The target was UPF0235 protein FFONT_0032 from Fervidicoccus, possibly a single domain of it. The site was a helix near its C-terminus, together with an adjoining strand and the N-terminal stretch.

Target sequence: MPGKNGVAKSSIQIGNGFVDLIIYVKPKSKDTGIISERGELIFHSTQPPERGKVNASLIKFLSKLTGISSNKIEINRGEKDRVKTVRIYCDDPEKIVGLFAEYLSRE

The binder was a nanobody, numbered here sequentially rather than by an antibody scheme. Starting sequence: QVQLAETGGGLVQPGGARTLSCAASESIPSFFLLGWYRQAPGKPRELVAEITQKGHTKYGDSLKGRFTISRDNAANTVNLQMNNLAPEDTALYYCNAWGVRNLQQLDYWGQGTQVTVSS

Computed backbone of the complex, before any changes:
């Protein structure tokens, strides 16, 4: 059984003016949130699997978590619907990564 | 380049306690995520504990209640208090500091300190 892992560092990338996330999506969940498990970020959503609804839920969640306006959060659409690449445009990537660390390291 | 140095390892009796300390060679930004990991021979490295700038903590599932992580930003250290040690806690314990600085993701690791719980 894999042990509990720390923050999924490899799923968080930074650049000048942005933070990118690689995130797995699980629709039809009991609640909405992000967990870090086995080096992966997993977004649980109460929304059904229809693409528009889960994507909107993810953008809204990230906007609330980071304080970044929703229009600065983009989701890459690929052949693998359960895996998303998300770009968050921001002035201070260090702060945004810190907010994720605070959120993901809660018990 | 930050260097992390662990101290406090050694041989301990079952049921015993031990405090591990990790010192950084220079100041680490307080917003970095600090933590302890461990690896027993033949097993994957696993999270023991991590602590954020605001003091939020996360522990390995089997370790909550026995282990306590703390950080002292003024002293530039992170500590791990381990209680009620058992043979399964025998491992090489690593200090870790992770964060972003100057648009770089930085992931610092110590060389580790051995904790051996006698059977």
């Amino acid at each position: 059984m894999p042990g509990k892992n720390g923050v999924a560092k490899s799923s968080i990338q930074i650049g000048n003016g942005f933070v990118d996330l690689i995130i797995y999506v699980k629709p039809k969940s009991k609640d909405t949130g992000i967990i870090s498990e086995r080096g992966e970020l997993i977004f649980h959503s109460t929304q059904p699997p229809e693409r528009g609804k889960v994507n909107a839920s993810l953008i809204k969640f990230l906007s609330k978590l980071t304080g970044i306006s929703s229009n600065k959060i983009e989701i890459n659409r690929g052949e693998k619907d359960r895996v998303k690449t998300v770009r968050i445009y921001c002035d201070d990537p260090e702060k945004i990564v810190g907010l994720f660390a605070e959120y993901l390291s809660r018990e | 380049q930050v260097q992390l140095a662990e101290t406090g390892g050694g041989l301990v009796q079952p049921g015993g306690a031990r405090t591990l300390s990790c010192a950084a060679s220079e100041s680490i930004p307080s917003f970095f995520l600090l933590g302890w990991y461990r690896q027993a021979p033949g097993k994957p490295r696993e999270l023991v504990a991590e602590i954020t700038q605001k003091g939020h903590t996360k522990y390995g599932d089997s370790l909550k209640g026995r282990f306590t992580i703390s950080r002292d930003n003024a002293a530039n250290t992170v500590n791990l208090q381990m209680n009620n040690l058992a043979p399964e806690d025998t491992a090489l314990y690593y200090c870790n500091a992770w964060g972003v600085r100057n648009l770089q993701q930085l992931d610092y690791w110590g060389q580790g300190t051995q904790v051996t719980v006698s059977s």

All structures and binding outcomes were computer predictions, not measurements. Each mutant was built on and compared with the reference, the best design up to that point.

The first mutant was T52N+V100F+R101S. In the binder's CDR2, Thr52 hydrogen-bonded to and rested against target Glu102. In CDR3, Val100 lay against target Ile14, Glu94 and Val97, while Arg101 only grazed Glu94. Following these edits, predicted binding was greatly reduced. No reliable complex emerged. A phenyl ring may have been too large for the valine's niche, but any of the edits could have been responsible.

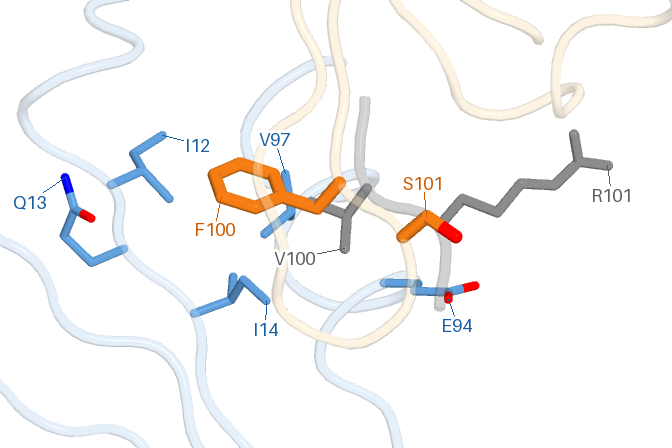
V100F+R101S overlaid on the reference pose near target Ile14, Glu94 and Val97, with old side chains gray, new ones orange and target residues blue. Dashes in these pictures mark polar contacts in a single prediction; the text goes by what most predictions agree on, which may be fewer bonds.

T52S alone removed a methyl group from the threonine that bonded to target Glu102. One would expect this mutant to bind more weakly than the reference. Ser52 kept both the bond and the packing, but binder Glu50 lost its hydrogen bond to target Ser105. Small shifts in CDR2 may have been the cause, although contacts gained elsewhere left the explanation uncertain.

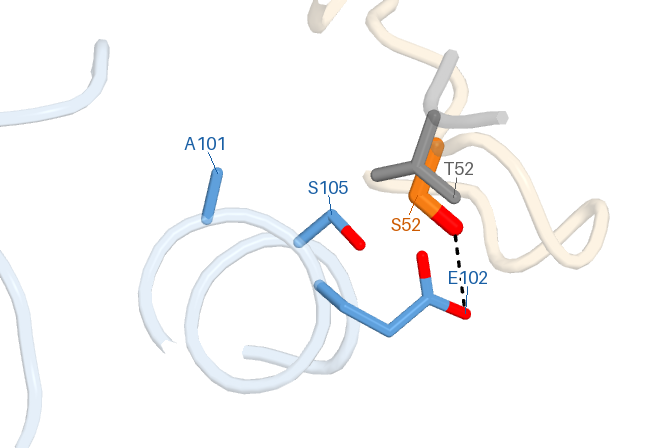
T52S beside target Ala101, Glu102 and Ser105.

R101T replaced the CDR3 arginine that brushed target Glu94. This form of the binder was predicted to grip the target far less tightly, and its placement was uncertain. So faint a contact did not explain the loss. Arginine may have supported the loop's shape or offered longer-range attraction to the acidic target residue.

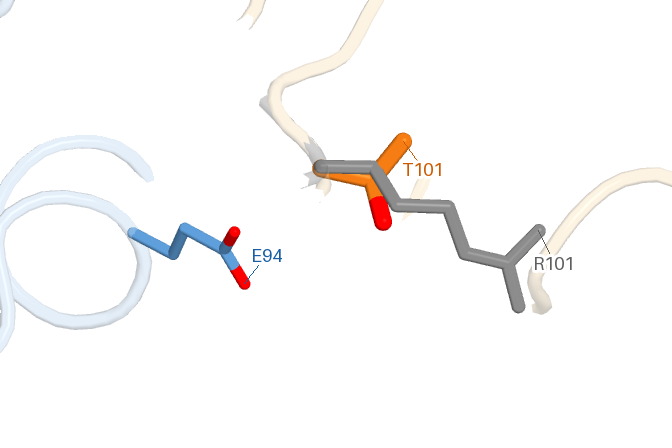
R101T near target Glu94.

E50P+D107N changed two acidic binder residues: Glu50 in CDR2, hydrogen-bonded to target Ser105, and Asp107 in CDR3, salt-bridged to target Lys9. The predicted verdict was strongly destabilizing for binding, with no dependable pose. Proline tends to disrupt a strand and asparagine cannot form a salt bridge, so either edit was a plausible cause.

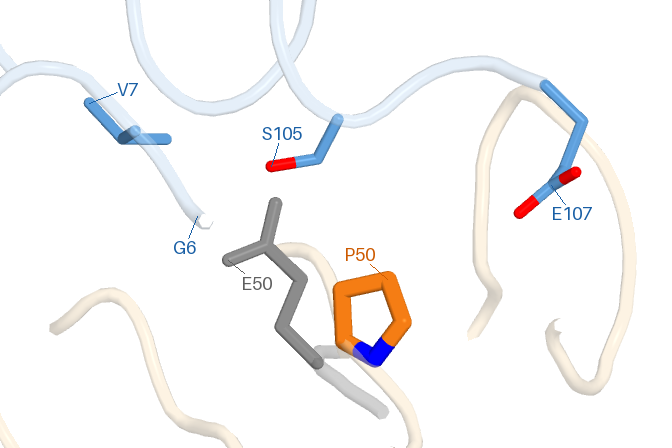
E50P overlaid on the reference pose near target Gly6, Val7, Ser105 and Glu107.

In L33F+Y59D, the binder's CDR1 leucine had rested on target Val7, and its CDR2 tyrosine had made a backbone hydrogen bond with target Glu107. Predicted recognition of the target was much poorer than in the reference. The mutant could not be placed reliably. Phe33 may have crowded Val7, or Asp59 may have been repelled by Glu107.

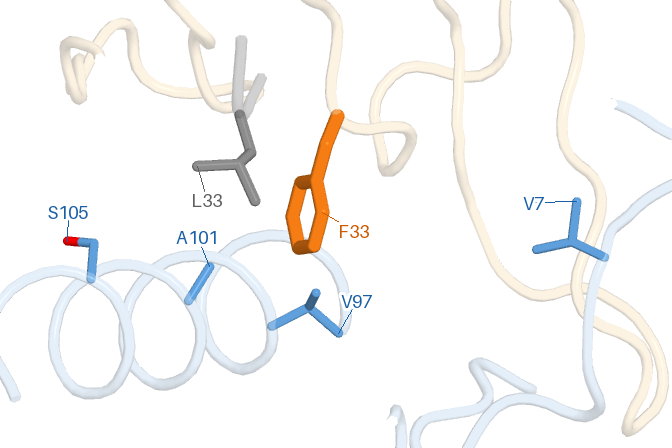
L33F among target Val7, Val97, Ala101 and Ser105.

K58R+Y59F made conservative edits in CDR2, where Lys58 lay against target Ser105 and Glu107 and Tyr59 made its backbone bond with Glu107. Following them, modelled binding was essentially unaltered, and the reference stayed. Phe59 kept the bond, which needed no side-chain hydroxyl. Arg58 added hydrogen bonds to the backbone of target Asn5 and Ser36, perhaps offset by binder Leu47 losing its bond to target Lys4.

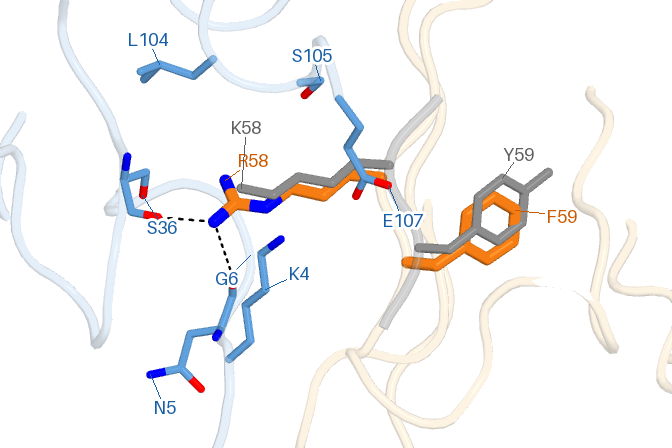
K58R+Y59F near target Asn5, Ser36, Ser105 and Glu107.

Q105M replaced a CDR3 glutamine that hydrogen-bonded to the backbone of target Ile12. One would expect this mutant to bind more tightly, and it became the reference. Met105 gave up the bond and settled against target Ile14 and Val97, while binder Lys58 gained a bond to the backbone of target Asn5. Covering that hydrophobic patch with a flexible, nonpolar side chain was probably worth more than the lost bond.

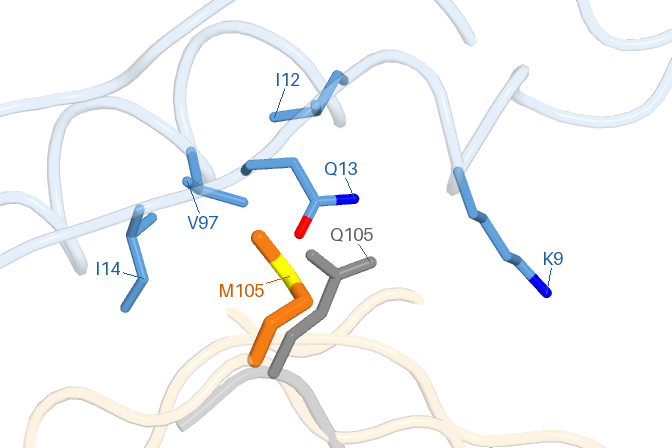
Q105M near target Ile12, Ile14 and Val97.

F32L+T52S paired an edit at CDR1 Phe32, which had no consistent target contact, with another try at the threonine bonded to target Glu102. This form was predicted to grip the target more tightly, and both edits were carried forward. Leu32 lay along the target helix at Val97, Gly98 and Ala101, and Ser52 kept the Glu102 bond. Binder Tyr37 gained a hydrogen bond, and Glu50 a salt bridge, to target Lys9. Since T52S alone had fared worse, leucine's fit on this nonpolar face was the likelier benefit, though F32L was never tested alone.

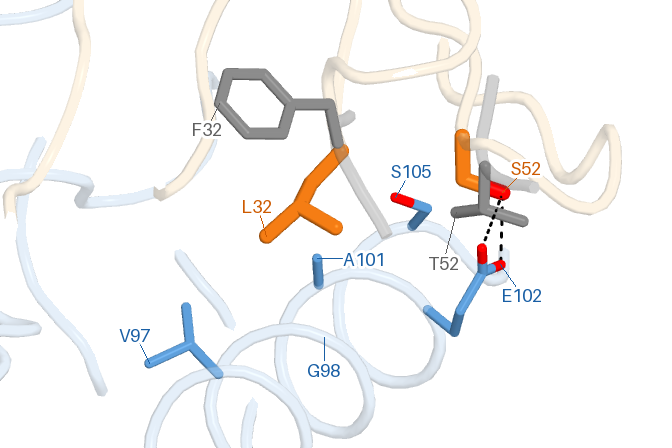
F32L+T52S along target Val97, Gly98, Ala101, Glu102 and Ser105.

S52L put leucine in place of the binder serine bonded to target Glu102. The edit was computed to be strongly destabilizing for binding. Leu52 touched target Ala101, Glu102 and Ser105 but had no hydroxyl to offer. Binder Gln53 also lost its backbone bond with Glu102, and Glu50 its salt bridge to target Lys9. Extra bulk beside a carboxylate apparently disturbed the surrounding polar network.

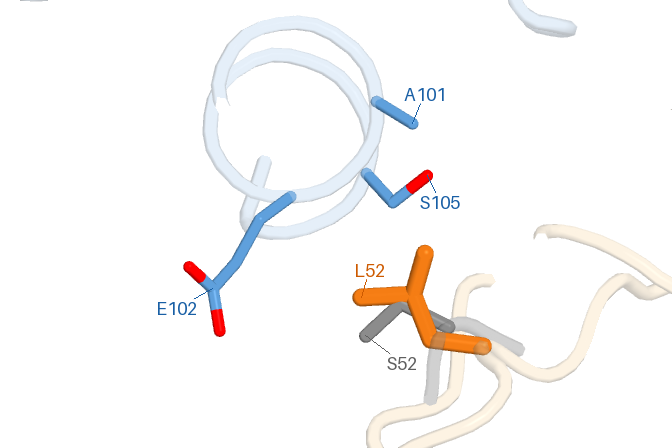
S52L beside target Ala101, Glu102 and Ser105.

K54Q+K58N+N102G came next. In CDR2, Lys54 packed against target Glu102 and bonded to it through the backbone, while Lys58 reached the backbone of target Ser36 and lay against Glu107. In CDR3, Asn102 made a backbone bond with target Glu94. Predicted recognition was far poorer than in the reference. Gln54 preserved its contacts, but Asn58 and Gly102 hardly reached the target, and the salt bridge from binder Glu50 to target Lys9 disappeared. Losing a long, positive side chain near Glu107 was one plausible cause.

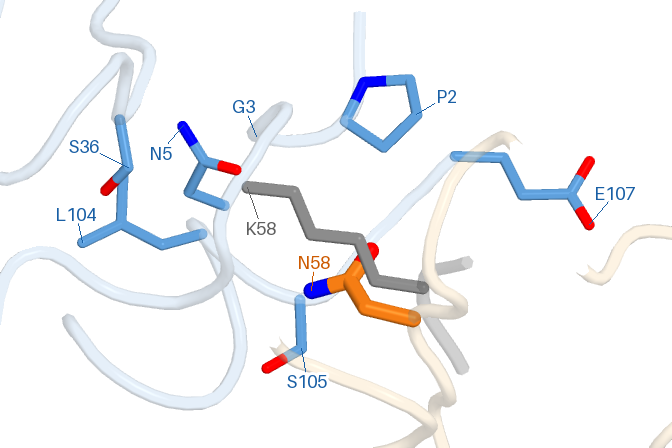
K58N near target Ser36, Leu104, Ser105 and Glu107.

L33I+L103W altered two binder leucines. Leu33 touched target Val7 and Ala101, and Leu103 in CDR3 touched Ile14, Asn16 and Pro93, with a backbone bond to Glu94. Following these edits, predicted binding was about the same, and neither was kept. Ile33 held its contacts and added target Lys9. Trp103 retained the bond but packed only against Asn16, so its large ring seemed to find little extra surface.

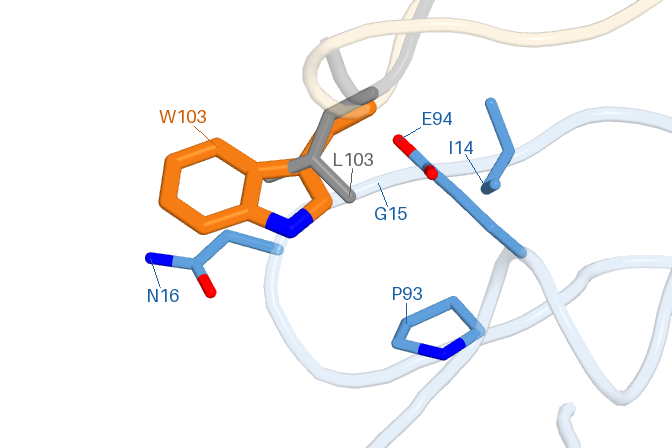
L103W near target Ile14, Asn16, Pro93 and Glu94.

L32I+L33E+K54L changed the CDR1 leucines that together covered target Val7, Val97, Gly98 and Ala101, along with the CDR2 lysine at target Glu102. One would expect this mutant to bind far more weakly. It gave no trustworthy pose. Burying the charge of Glu33 against nonpolar residues seemed the likeliest problem, though the edits were not separated.

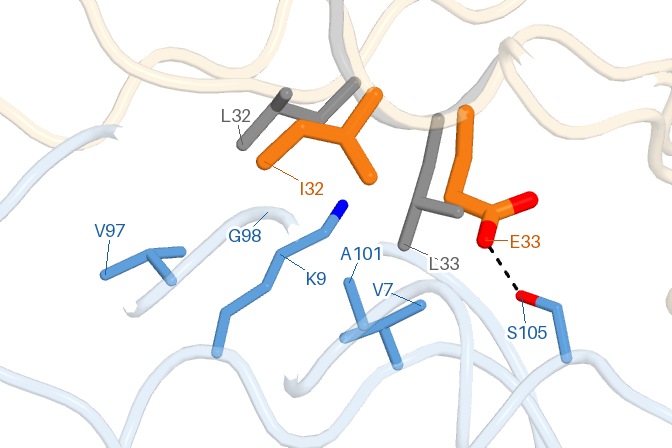
L32I+L33E near target Val7, Val97, Gly98 and Ala101.

E50W+S52H introduced aromatic rings into CDR2, where Glu50 touched target Val7 and paired with Lys9, and Ser52 bonded to Glu102. This form was predicted to grip the target much less tightly, without a well-defined complex. Tryptophan removed the charge facing Lys9, and either ring may have been too large for the space.

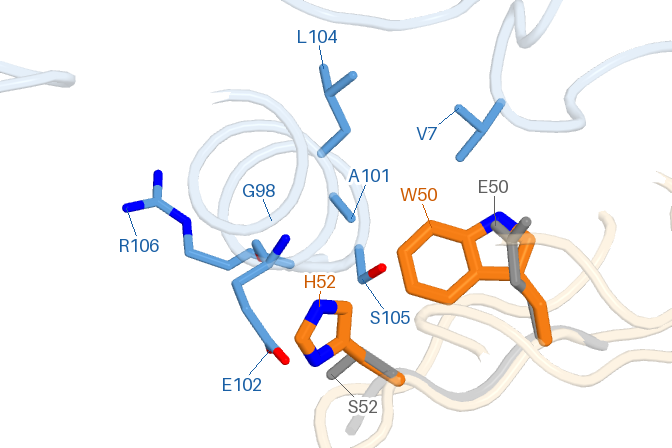
E50W+S52H overlaid on the reference pose near target Val7, Ala101, Glu102 and Ser105.

K54Q+N102G+L103W recombined earlier edits. Binder Lys54 had contacted target Glu102, Asn102 and Leu103 had made backbone bonds with target Glu94, and Leu103 had also touched Ile14, Asn16 and Pro93. The predicted verdict was stabilizing for binding, and this mutant became the reference. Gln54 behaved like the lysine, and Gly102 only skimmed target Pro93. The Glu94 bonds went, but Trp103 now spread across target Ile14, Gly17, Phe18, Cys90, Asp91 and Pro93. Glycine's flexibility may have let the ring reach a pocket it had missed beside Asn102. The result also cast suspicion on K58N in the earlier K54Q+K58N+N102G mutant.

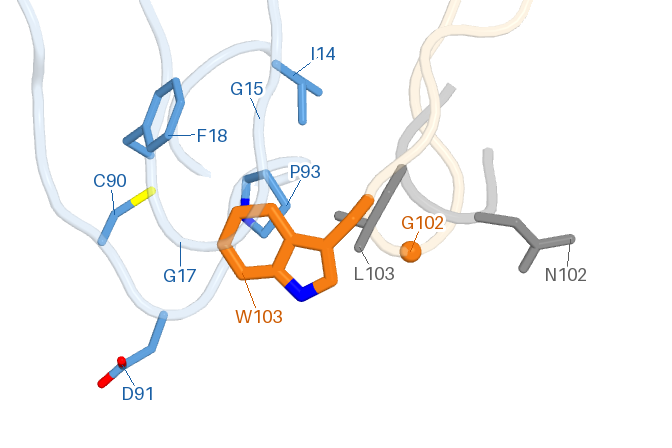
N102G+L103W near target Ile14, Gly17, Phe18, Cys90, Asp91 and Pro93.

S52T restored the original threonine in place of the binder serine bonded to target Glu102. Predicted recognition was about equal to that of the reference, so serine stayed. Thr52 kept the bond and added packing on Glu102, while binder Glu50 lost its salt bridge to target Lys9. Either small hydroxyl residue appeared to serve here, although threonine had been preferred in the starting design.

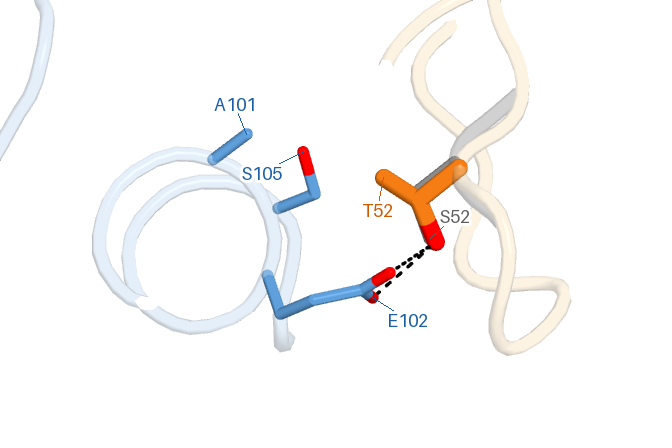
S52T beside target Ala101, Glu102 and Ser105.

S52D+Y59I+V100M changed the binder serine at target Glu102, the tyrosine now making a backbone bond with target Asn5, and the valine nestled among target Ile14, Pro93, Glu94 and Val97. Following these edits, predicted binding was sharply reduced, and no convincing pose was found. Asp52 would have faced a like charge, and Met100 may have overfilled its niche, but neither was tested alone.

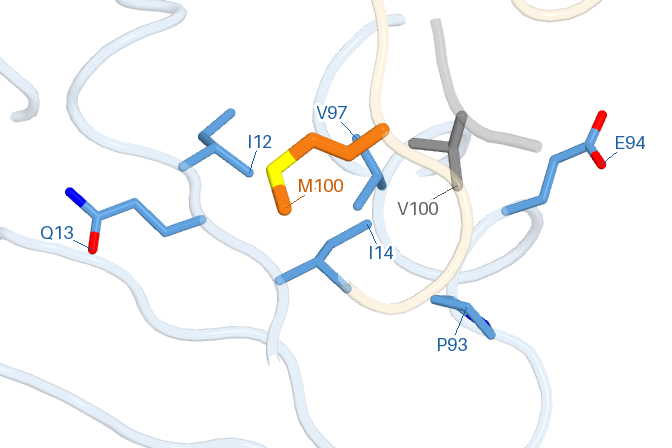
V100M overlaid on the reference pose near target Ile14, Pro93, Glu94 and Val97.

Q54K returned lysine to the CDR2 position that packed against target Glu102 and bonded to it through the backbone. One would expect this mutant to bind about as tightly as the reference, which was retained. Lys54 made the same contacts, suggesting that charge mattered little here. The earlier gain from K54Q+N102G+L103W therefore probably came from its CDR3 edits.

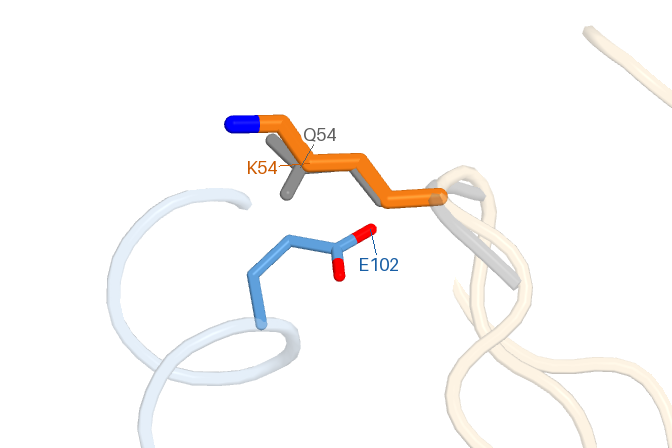
Q54K beside target Glu102.

L33V+S52D+Y59H shortened the binder leucine lying on target Val7, Lys9 and Ala101, and replaced the serine bonded to Glu102 and the tyrosine bonded to Asn5. This form was predicted to grip the target far less tightly, and its position was unresolved. Repulsion between Asp52 and target Glu102 was again a suspect, although Val33 may also have left a gap and His59 could not be ruled out.

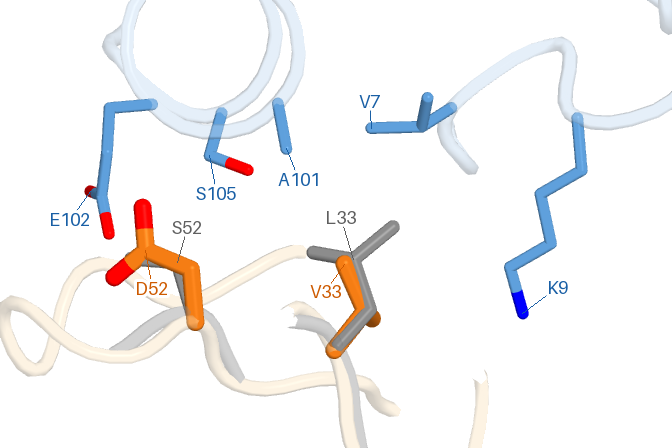
L33V+S52D overlaid on the reference pose near target Val7, Lys9, Ala101 and Glu102.

The best design overall carried F32L+T52S+K54Q+N102G+L103W+Q105M. It was predicted to bind far better than the starting nanobody, with a confidently modelled interface.

Final sequence: QVQLAETGGGLVQPGGARTLSCAASESIPSFLLLGWYRQAPGKPRELVAEISQQGHTKYGDSLKGRFTISRDNAANTVNLQMNNLAPEDTALYYCNAWGVRGWQMLDYWGQGTQVTVSS

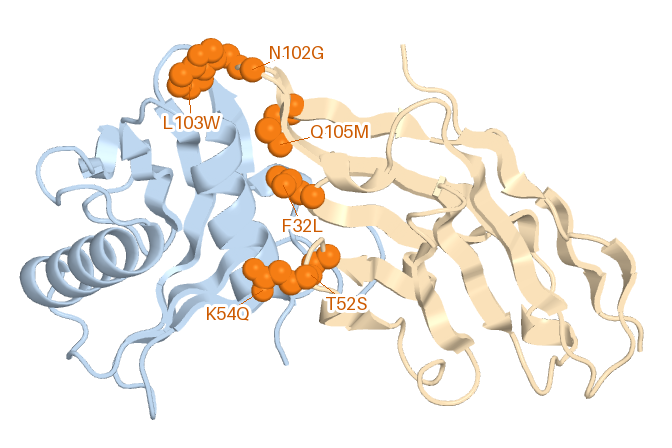
The final complex, with the target pale blue, the binder pale orange and side chains that differ from the start shown as orange spheres.

Taken together, the predictions favored nonpolar cover of the target's helix and neighboring strand. On the binder, this meant leucine at 32 against target Val97 and Gly98, and leucine or isoleucine at 33 against Val7 and Ala101. It also meant Trp98 and Val100 on target Val97, Met105 on Ile14, and Trp103, preceded by glycine, in the pocket around Phe18 and Pro93.

Polar contacts were organized around the target's charges. Target Lys9 was held by binder Glu50, Tyr37 and Asn96. Target Glu102 was best met by serine or threonine at binder 52, supported by His56 and backbone bonds from 53 and 54, with lysine or glutamine equally acceptable at 54. A long, basic residue at binder 58 suited the region around target Glu107, and Arg101 was worth keeping despite its faint contact.

The predictions argued most directly against leucine at binder 52 and threonine at 101. With less certainty, because these edits came in combinations, they also disfavored acidic residues at 33 or 52, replacing Glu50, shortening Lys58, enlarging Val100, and anything tried at 59 other than tyrosine or phenylalanine.